# Fitting a minibinder to a charged site on a nucleotidyl transferase domain

How does a binder grip a surface where a few nonpolar side chains lie among many charged ones? It must cover the nonpolar patch without stranding nearby charges away from water. That is the problem posed to a 64-residue minibinder by this target, a bacterial nucleotidyl transferase domain-containing protein.

Target sequence: MKAILISAGKGERLYPLTKNTPKSLLEVGNGLTLLETQLHSLSENNIKDIIIIIGYKAEQIEAKIKDYHGKLNIKTIFNPFFDISNNLLSVWMARYCMNEDFISINGDDIFSPVVVENLLKSKHDITMVIDEKNEYDDDDMKVIHKDGQILEVSKKIDSKKANGESIGMIKFSNKGPKIYTNMLEEMVRDPENRNVFYLKAIQQIIDRGYKVNYSLCKETDWSELDFHPDLKLIRTYLKRNNILENLITKSDS

Starting binder: MKLTLEEAEKIADELAKEYRNSPDEDVRELIEDSEIYYKIYKDRGNEEDASKTLKKLLKFLKRQ

Predicted complex (target, then binder):
């Protein structure tokens, strides 16, 4: 099992923190970076083959991953168009790493190991991790699901009709990798799709009649780093879950 | 939950008064941090991020 982290973006909403530092290398508690929290949760599930799609300040991420030589097998894929494109193009550039089972993960996500553990139990071709909340905001990547299947995924779904939020983590197994890479190849050939979220490809897969299943996660088991107020929230979240103590111990070992 | 910014401000102020003297330093610091960024976004005319700041604070405080 390999993981693909989508970490090419500039993090402009976190300026000036991101002026000289990519979002993935921002510290979220006790000297640990956002990236290191992701590597920890993956490693706890014996996922040691990791692809990081990089762009903004790529050389800093390349330098950081050397700390894990001999512990994790980390490779990078550079998207040189990170400043003029969106993440559909970023994932398409990693298409040659999608020949086997993998988990795609947004580079701004923090998630506990249990989220990955539960996702790994799925035997379906394509499984999206979702959080079932009491209410949804316009900025949420909302879903509509029924009978164990995702029917719609979009920020434009009416918040009153939505019954889940995508956390930006998707497992592709069996036929799933080929279904996804075929759709990515088709979509990037249309100029209108070169500046869109990768989840538009998931919606088109659904529209073609392929099944997309889901795995549930708890709202307390994940967060994302989008803008400045998120930093204190994330630090508080990690501290209350005792995850920082484990991360500190492992980063020094 | 579709609150006007004024409604969110009133609710956030009332909840912040309840937790202002919380024995949990992290709760006190979170309230202070949110108030700082709320003011920054409001002064810049960024009502979307001002509102998002308050909504995230309210969600955290409801769990206390």

Nothing here is measured: all structures and effects on binding are predictions. Each mutant is compared with the working design, the best so far. Arg13 and all residues numbered above 64 are the target's; the others named are the binder's.

## Leu30Trp

What happens when Leu30Trp enlarges a nonpolar side chain in helix 2? The mutant is far inferior by the score. Leu30 rests against the target's Lys232 and Leu233, whereas the tryptophan version cannot be placed reliably. The double ring may be too bulky here.

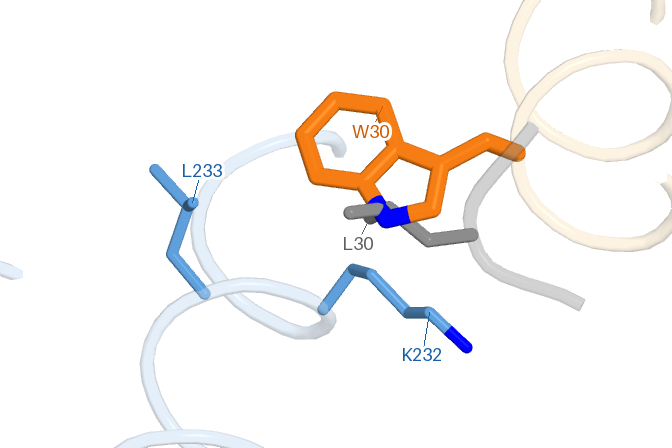
Leu30Trp beside target Lys232 and Leu233, with the old side chain gray, the new one orange and target residues blue. Dashes in these pictures mark polar contacts in a single prediction; the text counts only contacts that most of the models share.

## Lys52Phe, Lys59Ile and Phe60Trp

Does helix 3 benefit from the greasier face of Lys52Phe, Lys59Ile and Phe60Trp? By the score, the result is greatly inferior. Lys52 forms salt bridges with target Asp139 and Asp226, Lys59 pairs with Glu219, and Phe60 covers Leu233 and Thr236. The mutant has no dependable bound structure, so lost charge pairs and added bulk both remain suspects.

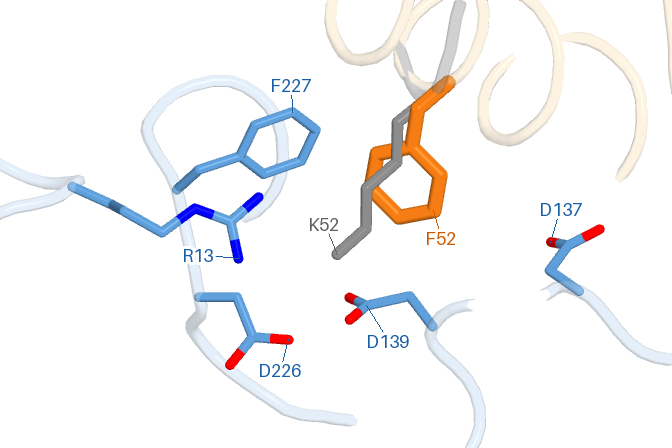
Lys52Phe, overlaid on the earlier design's pose, near target Arg13, Asp139, Asp226 and Phe227.

## Asp24Asn, Asp49Glu and Arg63Gln

How do the polar exchanges Asp24Asn, Asp49Glu and Arg63Gln fare? They prove far inferior. Asp24, in a loop, pairs with target Arg240, while Asp49 and Arg63 in helix 3 pair with Arg13 and Glu219. Removing two charges and lengthening an acid could disrupt these bridges, though the mutant's placement is too uncertain to tell.

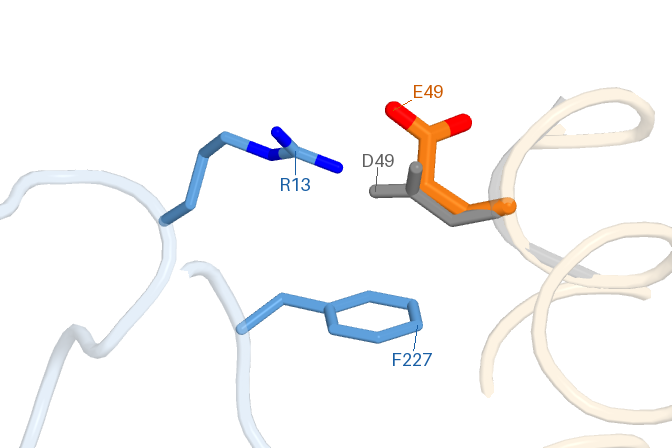
Asp49Glu, overlaid on the earlier design's pose, beside target Arg13 and Phe227.

## Tyr37Trp

Is a larger ring useful at Tyr37Trp in helix 2? This mutant is superior by the score and becomes the working design. Like tyrosine, tryptophan lies against target His228 and Pro229, and its broader face probably covers their rings better. Elsewhere, binder Lys55 gains a salt bridge to Asp137, and Lys56 settles against Asp230.

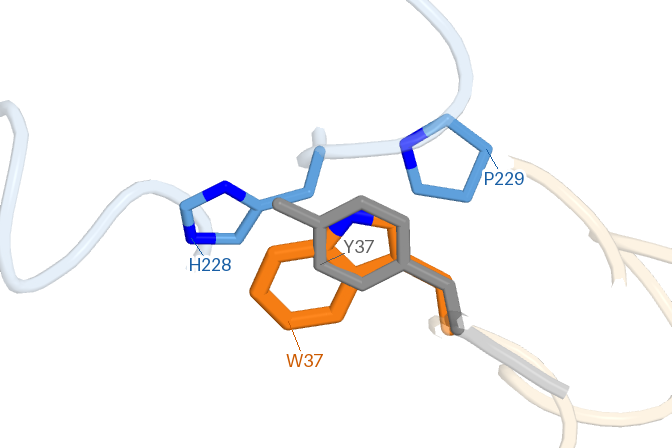
Tyr37Trp beside target His228 and Pro229.

## Glu29Tyr, Lys56Arg and Phe60Ile

What comes of combining Glu29Tyr in helix 2 with Lys56Arg and Phe60Ile in helix 3? The score marks it as far inferior. Tyr29 only grazes target Lys232, where glutamate makes a salt bridge. Arg56 keeps Leu233 but loses Phe227 and the bridge to Asp230, and Ile60 keeps Leu233 but loses Thr236 and Tyr237. Any of these losses could contribute.

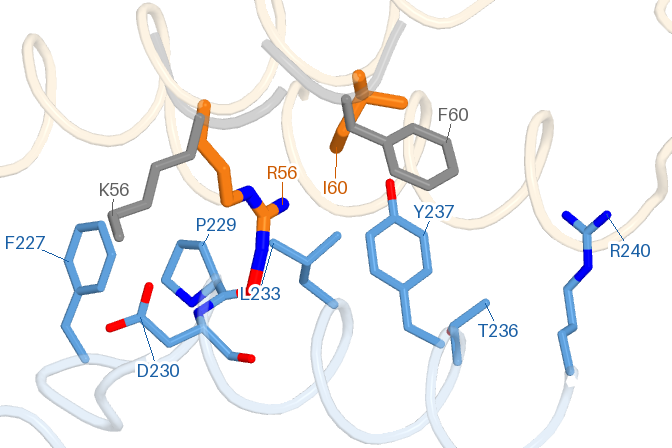
Lys56Arg and Phe60Ile near target Phe227, Asp230, Leu233, Thr236 and Tyr237.

## Ala8Leu, Glu48His and Asp49Leu

Suppose Ala8Leu alters helix 1 while Glu48His and Asp49Leu remove two acids from helix 3? The mutant is superior, and all three replacements carry forward. Glu48 sits near the like charge of target Asp139, whereas His48 hydrogen-bonds to it. Leu49 gives up a salt bridge to target Arg13 but nestles against that residue and Phe227. Less repulsion and more nonpolar contact plausibly help. Position 8 has no consistent target contact in either form.

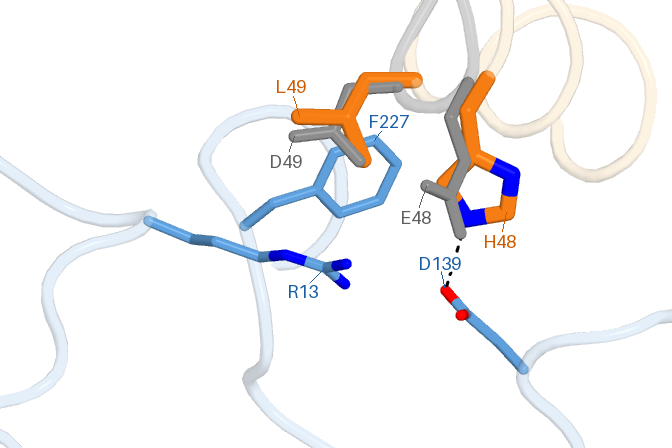
Asp49Leu and Glu48His beside target Arg13, Asp139 and Phe227.

## Glu29Asp, Leu30Ile and Asp33Glu

Does reshaping helix 2 through Glu29Asp, Leu30Ile and Asp33Glu matter? The score is about level, so the working design stays. Both acids still meet target Lys232, and Ile30 adds Thr236 to leucine's contacts. Preserving charge and approximate size seems to preserve the fit.

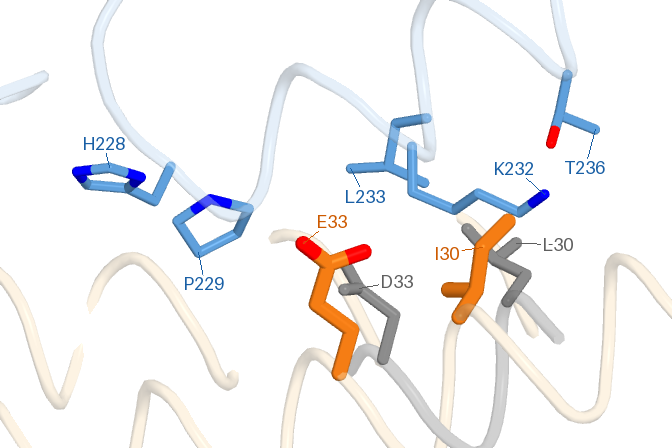
Leu30Ile and Asp33Glu near target Lys232, Leu233 and Thr236.

## Asp26Glu, Leu30Phe and Phe60Leu

What if Asp26Glu, Leu30Phe and Phe60Leu shift bulk from helix 3 to helix 2? The result is inferior by the score. Glu26 keeps the bridge to target Lys239 and adds one to Lys232, while Phe30 touches the same residues as leucine. Leu60 holds Leu233 but loses Thr236 and Arg240. That loss, or crowding at position 30, may outweigh the new bridge.

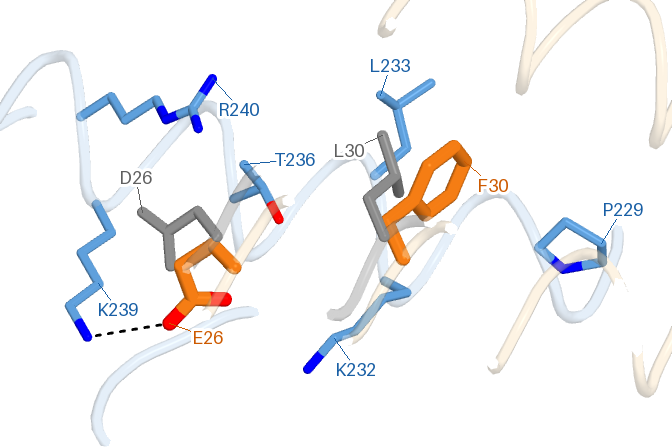
Asp26Glu and Leu30Phe near target Lys232, Leu233, Thr236 and Lys239.

## Asp26Tyr, Glu29Arg and Phe60Leu

Where do Asp26Tyr, Glu29Arg and Phe60Leu lead? They give a far inferior mutant, with no trustworthy placement. The acids that pair with target Lys239 and Lys232 are gone, as is the ring over Leu233. Arg29 might also repel Lys232, but the effects cannot be separated.

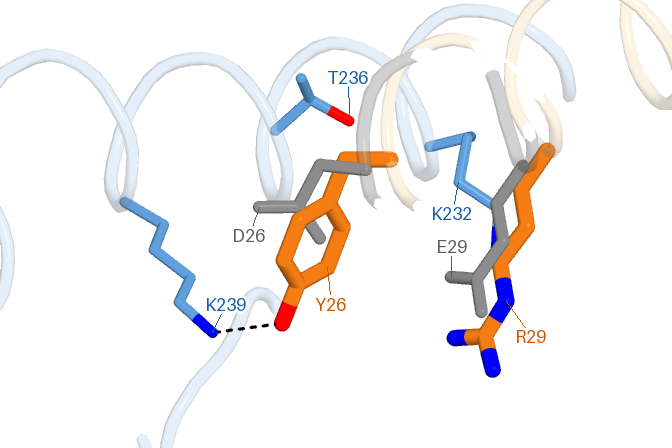
Asp26Tyr and Glu29Arg with target Lys232, Thr236 and Lys239.

## Lys59Tyr

What does Lys59Tyr do by trading a charge for a ring in helix 3? It scores about the same and is not kept. A hydrogen bond replaces the salt bridge to target Glu219, and the like-charge encounter with Lys133 disappears. These effects may roughly cancel.

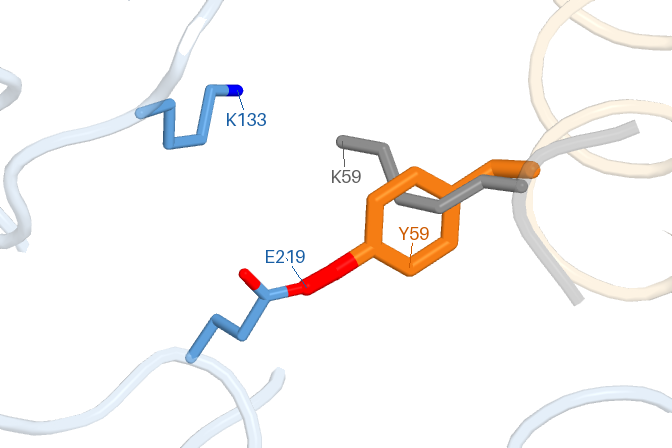
Lys59Tyr beside target Lys133 and Glu219.

## Asp24Ser, Glu29Asp and Leu49Arg

How does the binder take Asp24Ser, Glu29Asp and Leu49Arg together? By the score, it becomes greatly inferior. Ser24 hydrogen-bonds to target Arg240 in place of a salt bridge, and Asp29 scarcely reaches Lys232. Arg49 keeps leucine's packing partners but brings positive charge beside target Arg13. Since Asp29 is tolerated in an earlier combination, the other two are likelier causes.

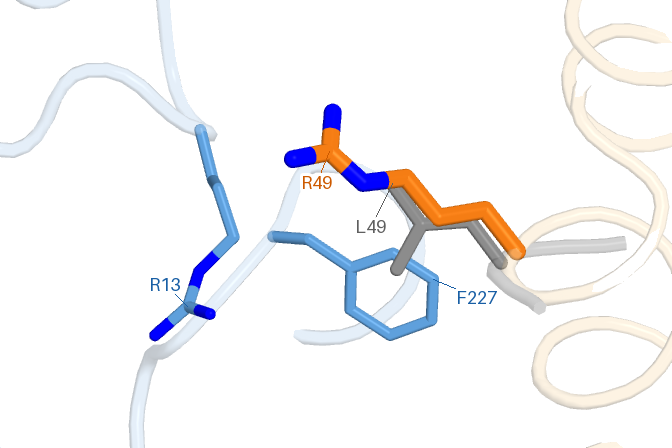
Leu49Arg beside target Arg13 and Phe227.

## Arg63Lys

Does Arg63Lys, near the end of helix 3, make a difference? The two versions are comparable by the score, and arginine stays. Lysine loses the packing against target Glu219 but retains the salt bridge, suggesting that this packing contributes little.

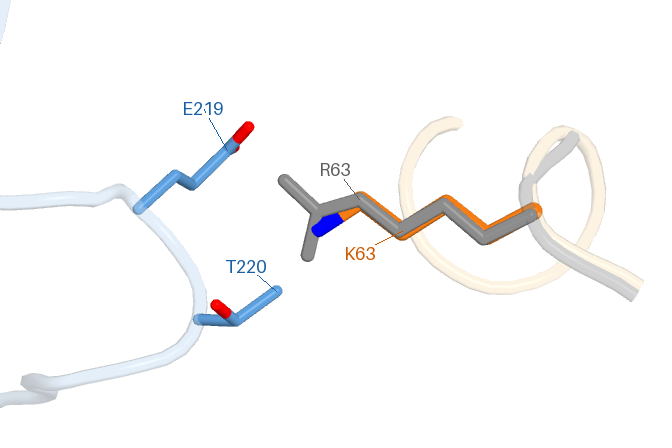
Arg63Lys beside target Glu219 and Thr220.

## Asp26Lys

What follows when Asp26Lys reverses a charge in helix 2? The mutant is inferior. Aspartate lies against target Thr236 and pairs with Lys239, whereas lysine merely brushes Thr236. The target's nearby positive charges probably push it away.

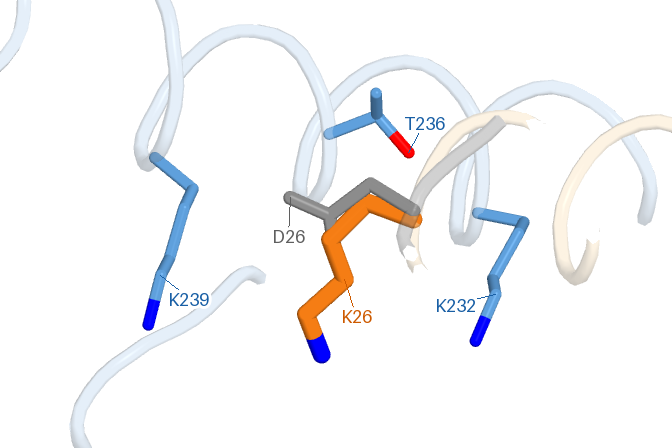
Asp26Lys near target Lys232, Thr236 and Lys239.

## Lys2Arg, Asp26Tyr and Asp33Leu

How about Lys2Arg in the opening loop, with Asp26Tyr and Asp33Leu in helix 2? This combination is far inferior by the score. In the working design, Lys2 pairs with target Asp138, Asp26 pairs with Lys239, and Asp33 touches Lys232. Losing two acids opposite a lysine-rich helix may be costly, but the mutant yields no reliable contacts to confirm it.

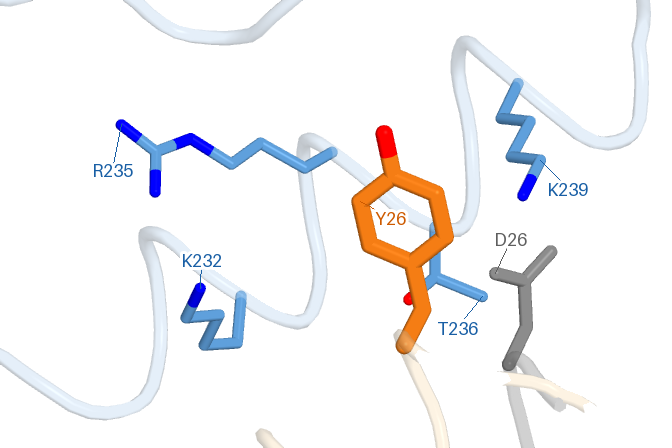
Asp26Tyr with target Lys232, Arg235, Thr236 and Lys239.

## Met1Ser, Asp26Leu and Leu30Val

And Met1Ser in the opening loop, with Asp26Leu and Leu30Val in helix 2? Superior by the score, this mutant becomes the working design. Leu26 forfeits the bridge to target Lys239 yet lies along Thr236, Lys239 and Arg240, whose carbon-rich portions can suit a nonpolar partner. Val30 keeps Leu233 and exchanges Lys232 for Thr236. Ser1 just skims Lys160, where methionine has no steady contact, so repacking of helix 2 is the likelier explanation.

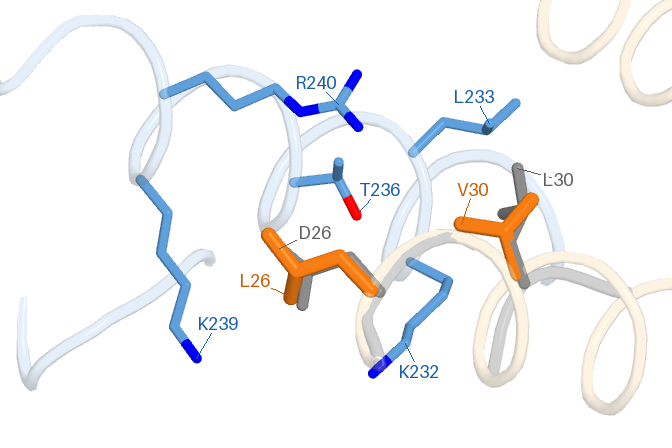
Asp26Leu and Leu30Val near target Lys232, Leu233, Thr236, Lys239 and Arg240.

## Phe60Tyr

Does the hydroxyl added by Phe60Tyr suit helix 3? The score is essentially unchanged, and phenylalanine remains. Tyr60 keeps target Leu233 but loses Thr236, and binder Gln64 loses its hydrogen bond to Arg240. An aromatic ring on Leu233 may matter more than either contact.

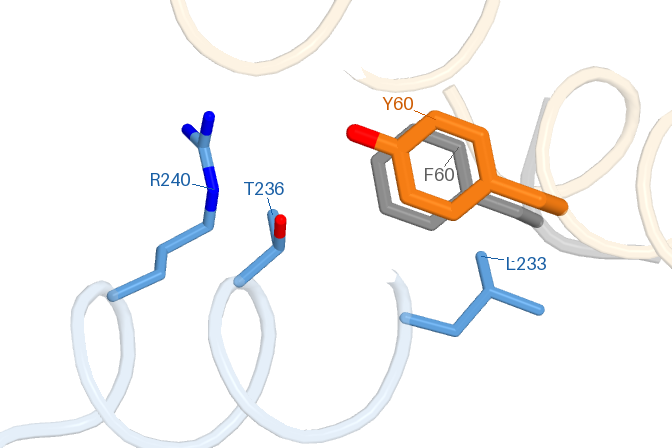
Phe60Tyr beside target Leu233, Thr236 and Arg240.

## Glu29Met, Asp33Asn and Arg63Leu

What results when Glu29Met, Asp33Asn and Arg63Leu remove three charges? The mutant is far inferior, and its position on the target is uncertain. Glu29 and Asp33 both meet target Lys232, the former through a salt bridge, while Arg63 by now hardly reaches Glu219 and Thr220. The missing acids are therefore the more plausible cause.

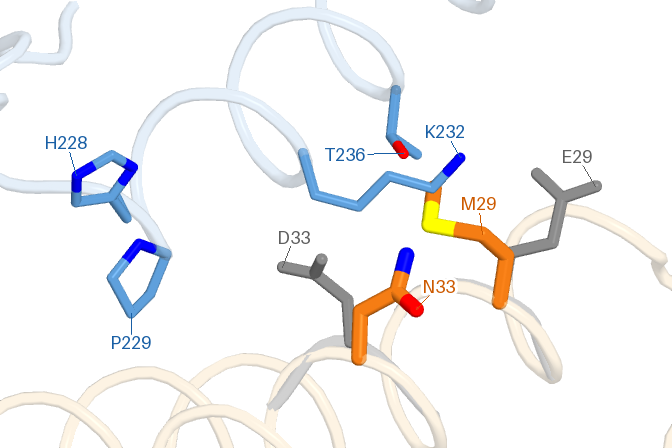
Asp33Asn and Glu29Met, overlaid on the earlier design's pose, near target His228, Pro229, Lys232 and Thr236.

## What this target wants from a binder

The best design carries Met1Ser, Ala8Leu, Asp26Leu, Leu30Val, Tyr37Trp, Glu48His and Asp49Leu. It is far superior to the start by the score, and its interface is predicted with confidence.

Final binder: SKLTLEELEKIADELAKEYRNSPDELVREVIEDSEIWYKIYKDRGNEHLASKTLKKLLKFLKRQ

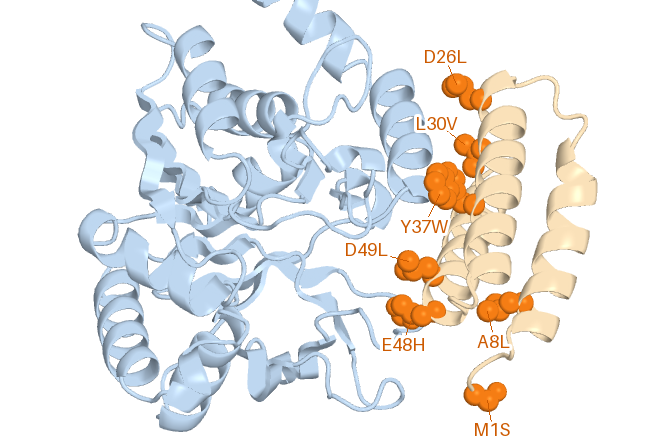
The final complex, with the target pale blue, the binder pale orange and side chains that differ from the start as orange spheres.

The predictions favor a nonpolar center of carefully sized side chains. Aromatic Trp37 and Tyr41, with Leu49, cover the target's Phe227 to Pro229. Leucine at 26, a compact aliphatic residue at 30 and phenylalanine or tyrosine at 60 follow the target helix from Leu233 onward. Only Trp37 shows its benefit in isolation; the other retained replacements arrive in groups.

Around that center, the favored design offers polar partners: Asp24 for target Arg240, acids at 29 and 33 for Lys232, His48 for Asp139, Lys52 for Asp139 and Asp226, and Lys56 for Asp230. Positions 59 and 63 tolerate some variation.

The predictions argue against tryptophan at 30 and lysine at 26. Less directly, they discourage shrinking position 60, placing positive charge beside target Arg13, and stripping away the acids that face Lys232.